# Swapping side chains in a minibinder for a Streptomyces DUF6221 protein

The target is a DUF6221 family protein from Streptomyces.

Target sequence: MSDLAEFLRARYAERRTIAEQAAQRAGSADWRYEPGADWVSAVETNPEAPPARRENWEPLVTEACSYVGNTLDDEIGNHIASVDPEGVLADLDIKLAIVDLHAGPHECSSYDEISRETNSCQWVPGGDCTTLRLLAKPFAGHHDYKAEDWEA

Starting binder: MENYKILISGGLKVEGRFYAVFAAEDEEGELVVIFVQVNSSDPITEKIKKKIREVLEFADDRFMEVLEKAGKKPKLIFLVK

All structures and binding effects here are predicted, not measured, and may be mistaken.

## Design 1: Phe58Asp

Does Phe58Asp, in a binder loop, reduce binding to the target?

Result: No, predicted binding holds. Like phenylalanine, aspartate lies against target Pro50 and Ala52 and hydrogen-bonds to Arg53 through its backbone, so a ring seems dispensable here. The starting binder remains the parent, the design on which new swaps are made.

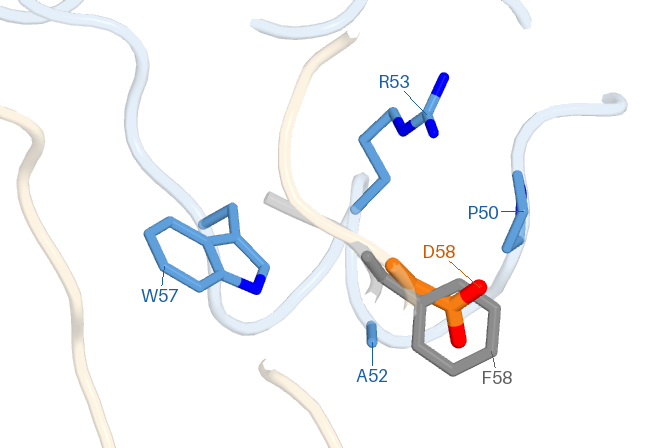
Phe58Asp beside target Pro50, Ala52, Arg53 and Trp57, with the old side chain gray, the new one orange and target residues blue. Dashes in these pictures mark polar contacts in a single prediction; the text goes by what most predictions agree on, which may be fewer bonds.

## Design 2: Leu12Lys and Val38Ile

Are Leu12Lys and Val38Ile expected to increase the binder's affinity?

Result: No; a large decrease is expected. In the parent, Leu12 on the first strand meets target Asn56 and Trp57, and loop residue Val38 meets target Trp39. The new complex cannot be placed reliably. A charge may suit the greasy Trp57 site poorly, but either swap could be responsible. Both are dropped.

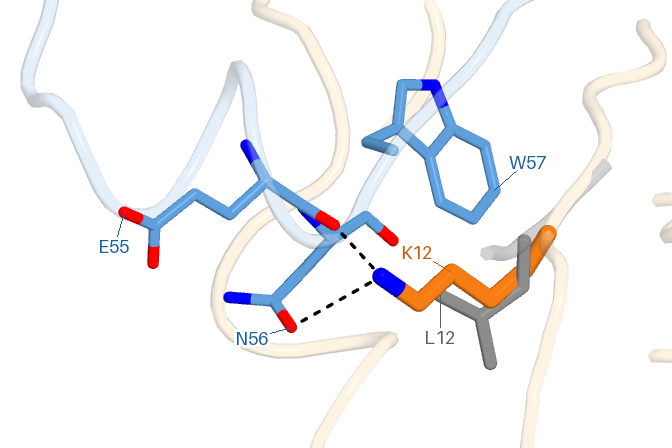
Leu12Lys with target Glu55, Asn56 and Trp57.

## Design 3: Tyr4Met and Ser9Trp

What happens to binding when the binder carries Tyr4Met and Ser9Trp?

Result: Binding probably stays level. On the first strand, tryptophan covers target Glu63, Ala64 and Cys65, an area serine only grazed. Met4 gives up a faint contact with target Tyr67, which binder Met1 now touches. The added surface brings no evident benefit, and the parent stands.

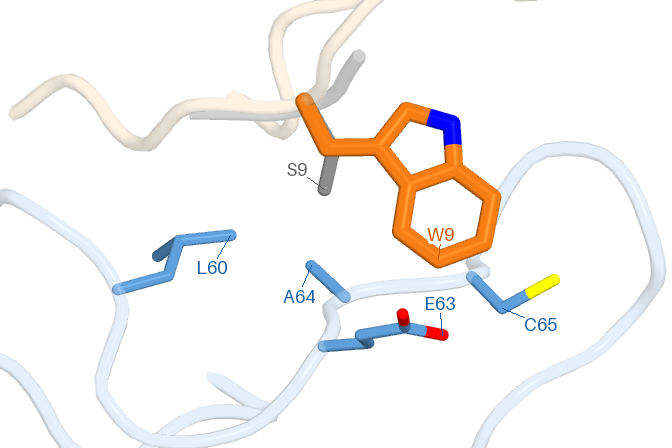
Ser9Trp with target Leu60, Glu63, Ala64 and Cys65.

## Design 4: Val36Ile and Lys81Arg

Do Val36Ile and Lys81Arg reduce binding?

Result: No, they increase predicted binding. On the third strand, isoleucine's extra carbon turns a glancing contact with target Tyr67 into real packing. At the binder's C-terminus, arginine keeps lysine's salt bridge to target Asp38. Either could help, and this design becomes the parent.

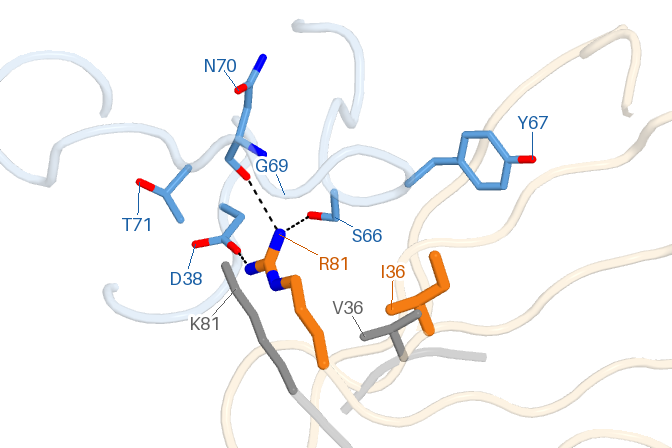
Lys81Arg and Val36Ile near target Asp38, Ser66 and Tyr67.

## Design 5: Asp60Leu and Arg62Glu

Are Asp60Leu and Arg62Glu expected to increase affinity?

Result: No; a decrease is expected. Loop residue Leu60 reaches target Trp57, which aspartate did not. On the second helix, Glu62 trades a like-charge encounter with target Arg25 for a salt bridge to Arg53. Both look attractive, but binder Val55, Leu56 and Ala59 lose contacts with Trp57, perhaps outweighing the gains. Neither swap is kept.

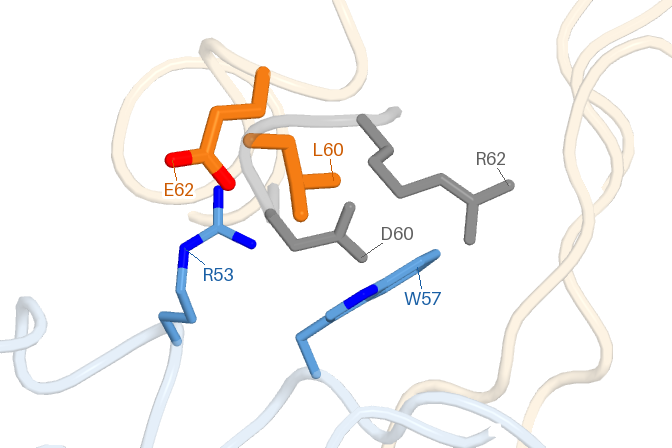
Asp60Leu and Arg62Glu with target Arg53 and Trp57, the old binder overlaid on the new pose.

## Design 6: Phe18Met and Lys51Asp

What happens to binding with Phe18Met and Lys51Asp?

Result: Binding probably deteriorates. From the second strand, Phe18 spans target Glu34, Gly36, Ala37 and Trp39. Methionine retains only the last two, suggesting that a flexible chain covers this loop less well than a flat ring. Asp51, on the first helix, also loses a marginal contact with target Asn56. The parent stays.

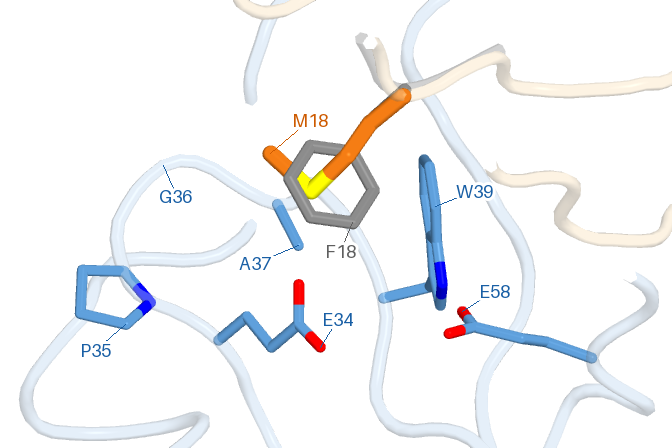
Phe18Met with target Glu34, Gly36, Ala37 and Trp39.

## Design 7: Phe22Lys and Arg81Met

Do Phe22Lys and Arg81Met reduce binding?

Result: No, binding holds in the model. On the second strand, Lys22 replaces packing against target Ala64 with a hydrogen bond to its backbone and a salt bridge to Glu63. Met81 gives up the bridge to target Asp38 and rests against Tyr67. Gains and losses may cancel, and the parent is unchanged.

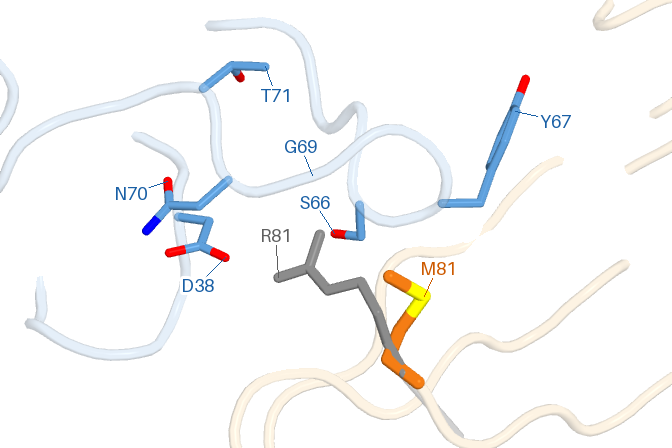
Arg81Met near target Asp38, Ser66 and Tyr67.

## Design 8: Ala59Ile

Is Ala59Ile expected to increase affinity?

Result: No; a large decrease is expected. Both side chains touch target Trp57 from the loop between the binder's helices. With isoleucine, binder Asp60 also meets that residue, but Leu56 loses its packing there and Val55 its backbone hydrogen bond. The branched side chain plausibly crowds a snug site. Alanine stays.

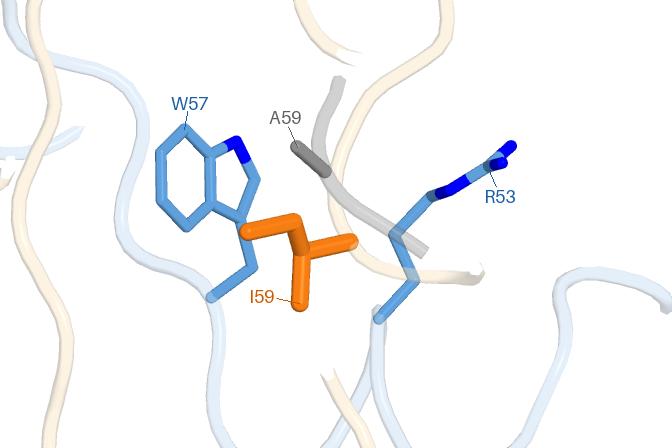
Ala59Ile with target Arg53 and Trp57.

## Design 9: Leu56Phe and Phe58Leu

What happens to binding with Leu56Phe and Phe58Leu?

Result: Binding probably deteriorates sharply. Leu56, on the first helix, sat against target Trp57, whereas phenylalanine finds no lasting contact. Leu58 leaves target Pro50 and only skims Ala52 and Arg53. Two neighboring patches loosen together, so the blame cannot be divided. Both swaps are discarded.

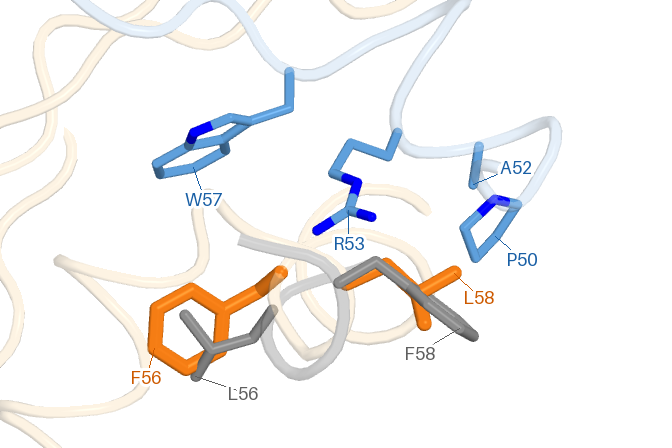
Phe58Leu and Leu56Phe with target Pro50, Ala52, Arg53 and Trp57.

## Design 10: Phe18Tyr and Phe58Leu

Do Phe18Tyr and Phe58Leu reduce binding?

Result: Yes, they greatly reduce predicted binding. Tyr18 adds a hydrogen bond to target Glu34 but loses Gly36, and Leu58 again slips off target Pro50. Since Asp58 kept that contact and was tolerated, fit may matter more than greasiness at 58, though leucine is not tested alone. The parent stands.

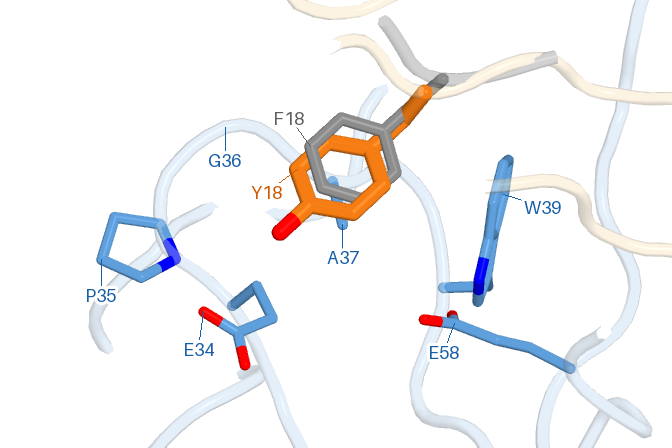
Phe18Tyr with target Glu34, Gly36, Ala37 and Trp39.

## Design 11: Phe18Trp and Phe58Met

Are Phe18Trp and Phe58Met expected to increase affinity?

Result: No; a decrease is expected. The larger ring at 18 keeps target Glu34 and Trp39 and reaches Glu58, but abandons Gly36 and Ala37. Met58 merely brushes target Ala52, and binder Lys13 loses its salt bridge to Glu34. New contacts with target Leu60 apparently fail to compensate, and neither swap is kept.

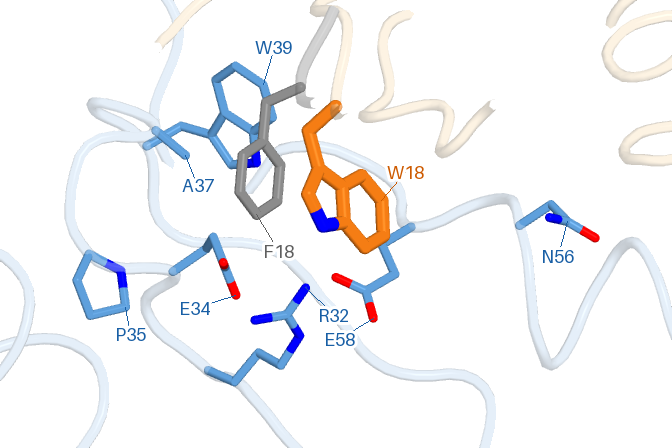
Phe18Trp with target Glu34, Ala37, Trp39 and Glu58.

## Design 12: Tyr4His and Ile36Val

What happens to binding with Tyr4His and Ile36Val?

Result: Binding probably stays level. Both positions lose touch with target Tyr67, which Ile36 leaned on and Tyr4 grazed. This hints that the isoleucine contact is not essential, and that Arg81 may have contributed to the gain in design 4. The parent keeps Tyr4 and Ile36.

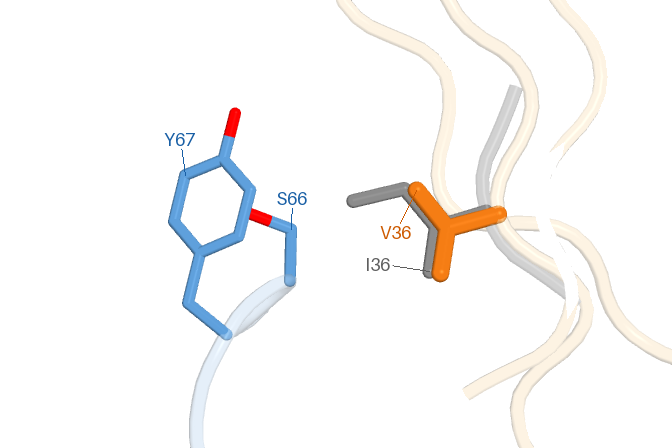
Ile36Val with target Ser66 and Tyr67.

## Design 13: Phe22His

Does Phe22His reduce binding?

Result: No, it increases predicted binding. Histidine preserves the contact with target Ala64 and adds a hydrogen bond to the backbone of Cys65. A compact, polar ring seems to suit a loop with backbone groups available.

Binder Val55 and Leu56 also lose contacts with target Trp57, as in design 8, so those losses alone cannot explain that design's large drop. The His22 design becomes the parent.

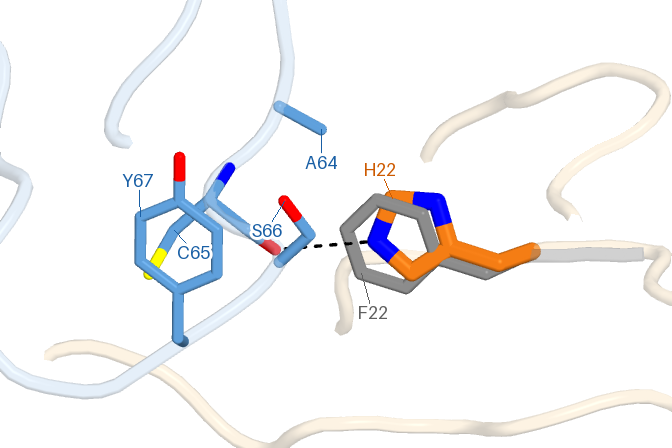
Phe22His with target Ala64, Cys65, Ser66 and Tyr67.

## Design 14: Gly10Ile and Val55Leu

Are Gly10Ile and Val55Leu expected to increase affinity?

Result: Yes, an increase is expected. On the first strand, glycine offered only faint contacts, while isoleucine lies across target Trp57, Glu58 and Pro59. On the first helix, Leu55 keeps target Asn56 and exchanges Ala52 for Trp57, to which its backbone also hydrogen-bonds.

Binder Leu56 returns to Trp57, and Ala59 and Asp61 gain polar links to target Arg53. Fuller burial of the tryptophan is a likely reason for the gain, with the credit belonging to the pair. This is the new parent.

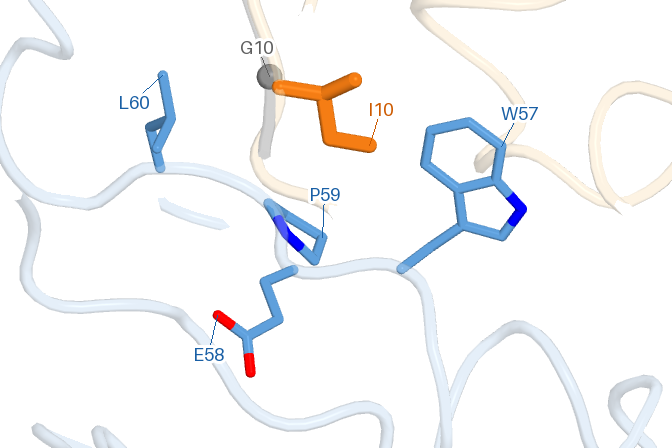
Gly10Ile with target Trp57, Glu58, Pro59 and Leu60.

## Design 15: Tyr19Ala and His22Phe

What happens to binding with Tyr19Ala and His22Phe?

Result: Binding probably deteriorates. In this parent His22 nestles against target Ser66, which phenylalanine hardly reaches, consistent with the earlier preference for histidine. Position 19, on the same strand, only grazes target Trp39 either way, although removing its ring could affect the binder's fold. Both swaps are dropped.

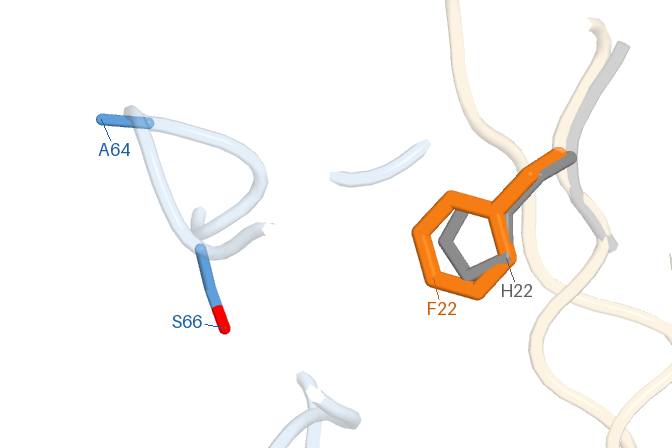
His22Phe with target Ala64 and Ser66.

## Design 16: Phe63Leu and Leu67Ile

Do Phe63Leu and Leu67Ile reduce binding?

Result: No, predicted binding holds. Both sit on the second helix, where neither original residue has a persistent target contact. Leu63 now meets target Trp57, while Ile67 stays clear. One more neighbor for a well-covered tryptophan seems to add little, and the parent stays.

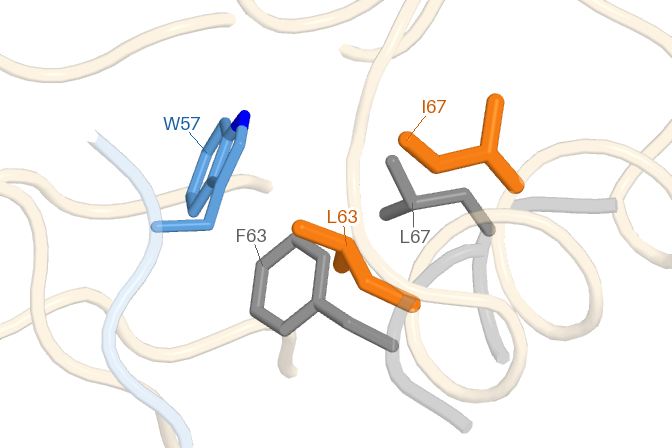
Phe63Leu and Leu67Ile with target Trp57.

## Design 17: Phe18Leu and Arg81Lys

Are Phe18Leu and Arg81Lys expected to increase affinity?

Result: No; a decrease is expected. Leu18 keeps target Glu34, Ala37 and Trp39 but misses Gly36. Lys81 retains the salt bridge to target Asp38, yet only touches Cys65, where arginine hydrogen-bonded to the backbone. Either loss could matter, and neither swap is kept.

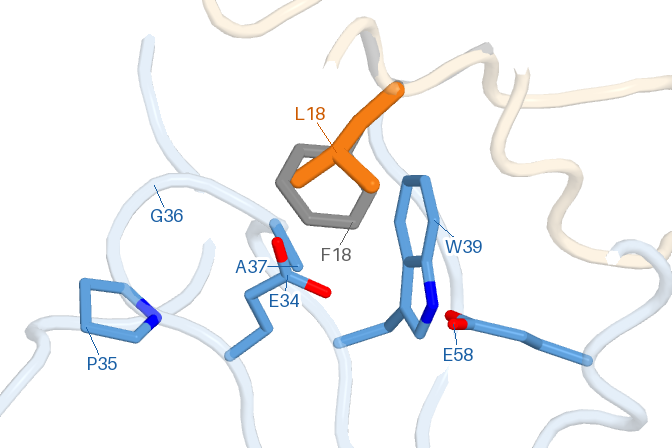
Phe18Leu with target Glu34, Gly36, Ala37 and Trp39.

## Design 18: Phe18Leu and Ile36Val

What happens to binding with Phe18Leu and Ile36Val?

Result: Binding probably deteriorates. Leu18 again misses target Gly36, Val36 draws back from target Ser66, and binder Phe58 loses Pro50. Ile36Val was tolerated in design 12, which points toward Phe18Leu, although the parent has changed since then. Both swaps are dropped.

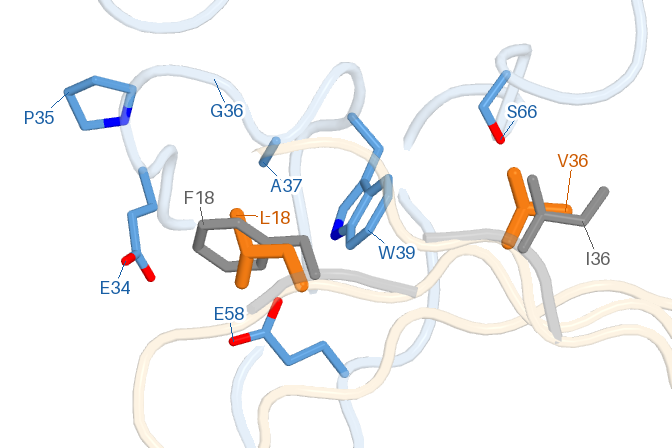
Phe18Leu and Ile36Val with target Glu34, Gly36, Ala37, Trp39 and Ser66.

## What this target wants from a binder

The best overall is design 14, carrying Gly10Ile, Phe22His, Val36Ile, Val55Leu and Lys81Arg. Its predicted binding is far better than the starting binder's, and its interface is modelled with confidence.

Final binder: MENYKILISIGLKVEGRFYAVHAAEDEEGELVVIFIQVNSSDPITEKIKKKIRELLEFADDRFMEVLEKAGKKPKLIFLVR

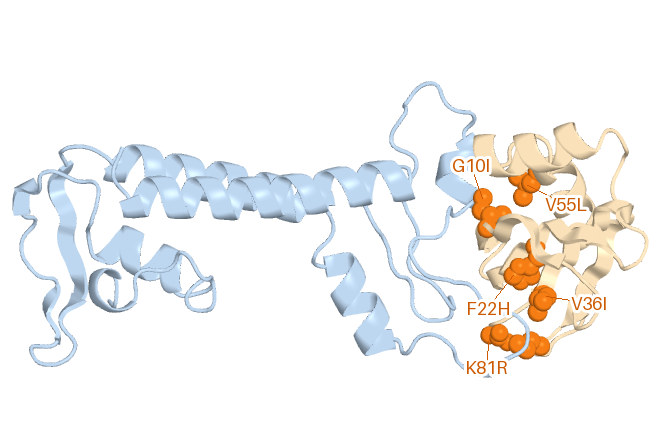
The final complex, with the target pale blue, the binder pale orange and side chains that differ from the start shown as orange spheres.

The predictions favor a close hydrophobic fit around target Trp57, built from binder Ile10, Leu12, Val21, Leu55, Leu56 and a small Ala59. Alongside it, binder Gly11 and Lys13 pair backbone to backbone with target Glu58 and Asn56. Isoleucine at 59 is strongly disfavored. Lysine at 12 and phenylalanine at 56 also look risky, though each came with another swap.

At binder position 18, the models favor phenylalanine, lying across the target's Glu34 to Trp39 loop. Methionine, tyrosine, tryptophan and leucine all lose Gly36 and all appear in designs predicted to be weaker, always with a second swap. Position 58 appears to need contact with target Pro50 and Ala52, which phenylalanine and aspartate provide and leucine and methionine largely lose.

Near target Ser66, the predictions favor the polar ring of His22, with weaker evidence for Ile36. Around the edges, the final model pairs binder Lys13 with target Glu34, Asp61 with Arg53, and Arg81 with both Asp38 and the Cys65 backbone. Extra contacts alone are a poor guide: added bulk or a new salt bridge often brings no predicted gain when it lands at the rim or displaces existing packing.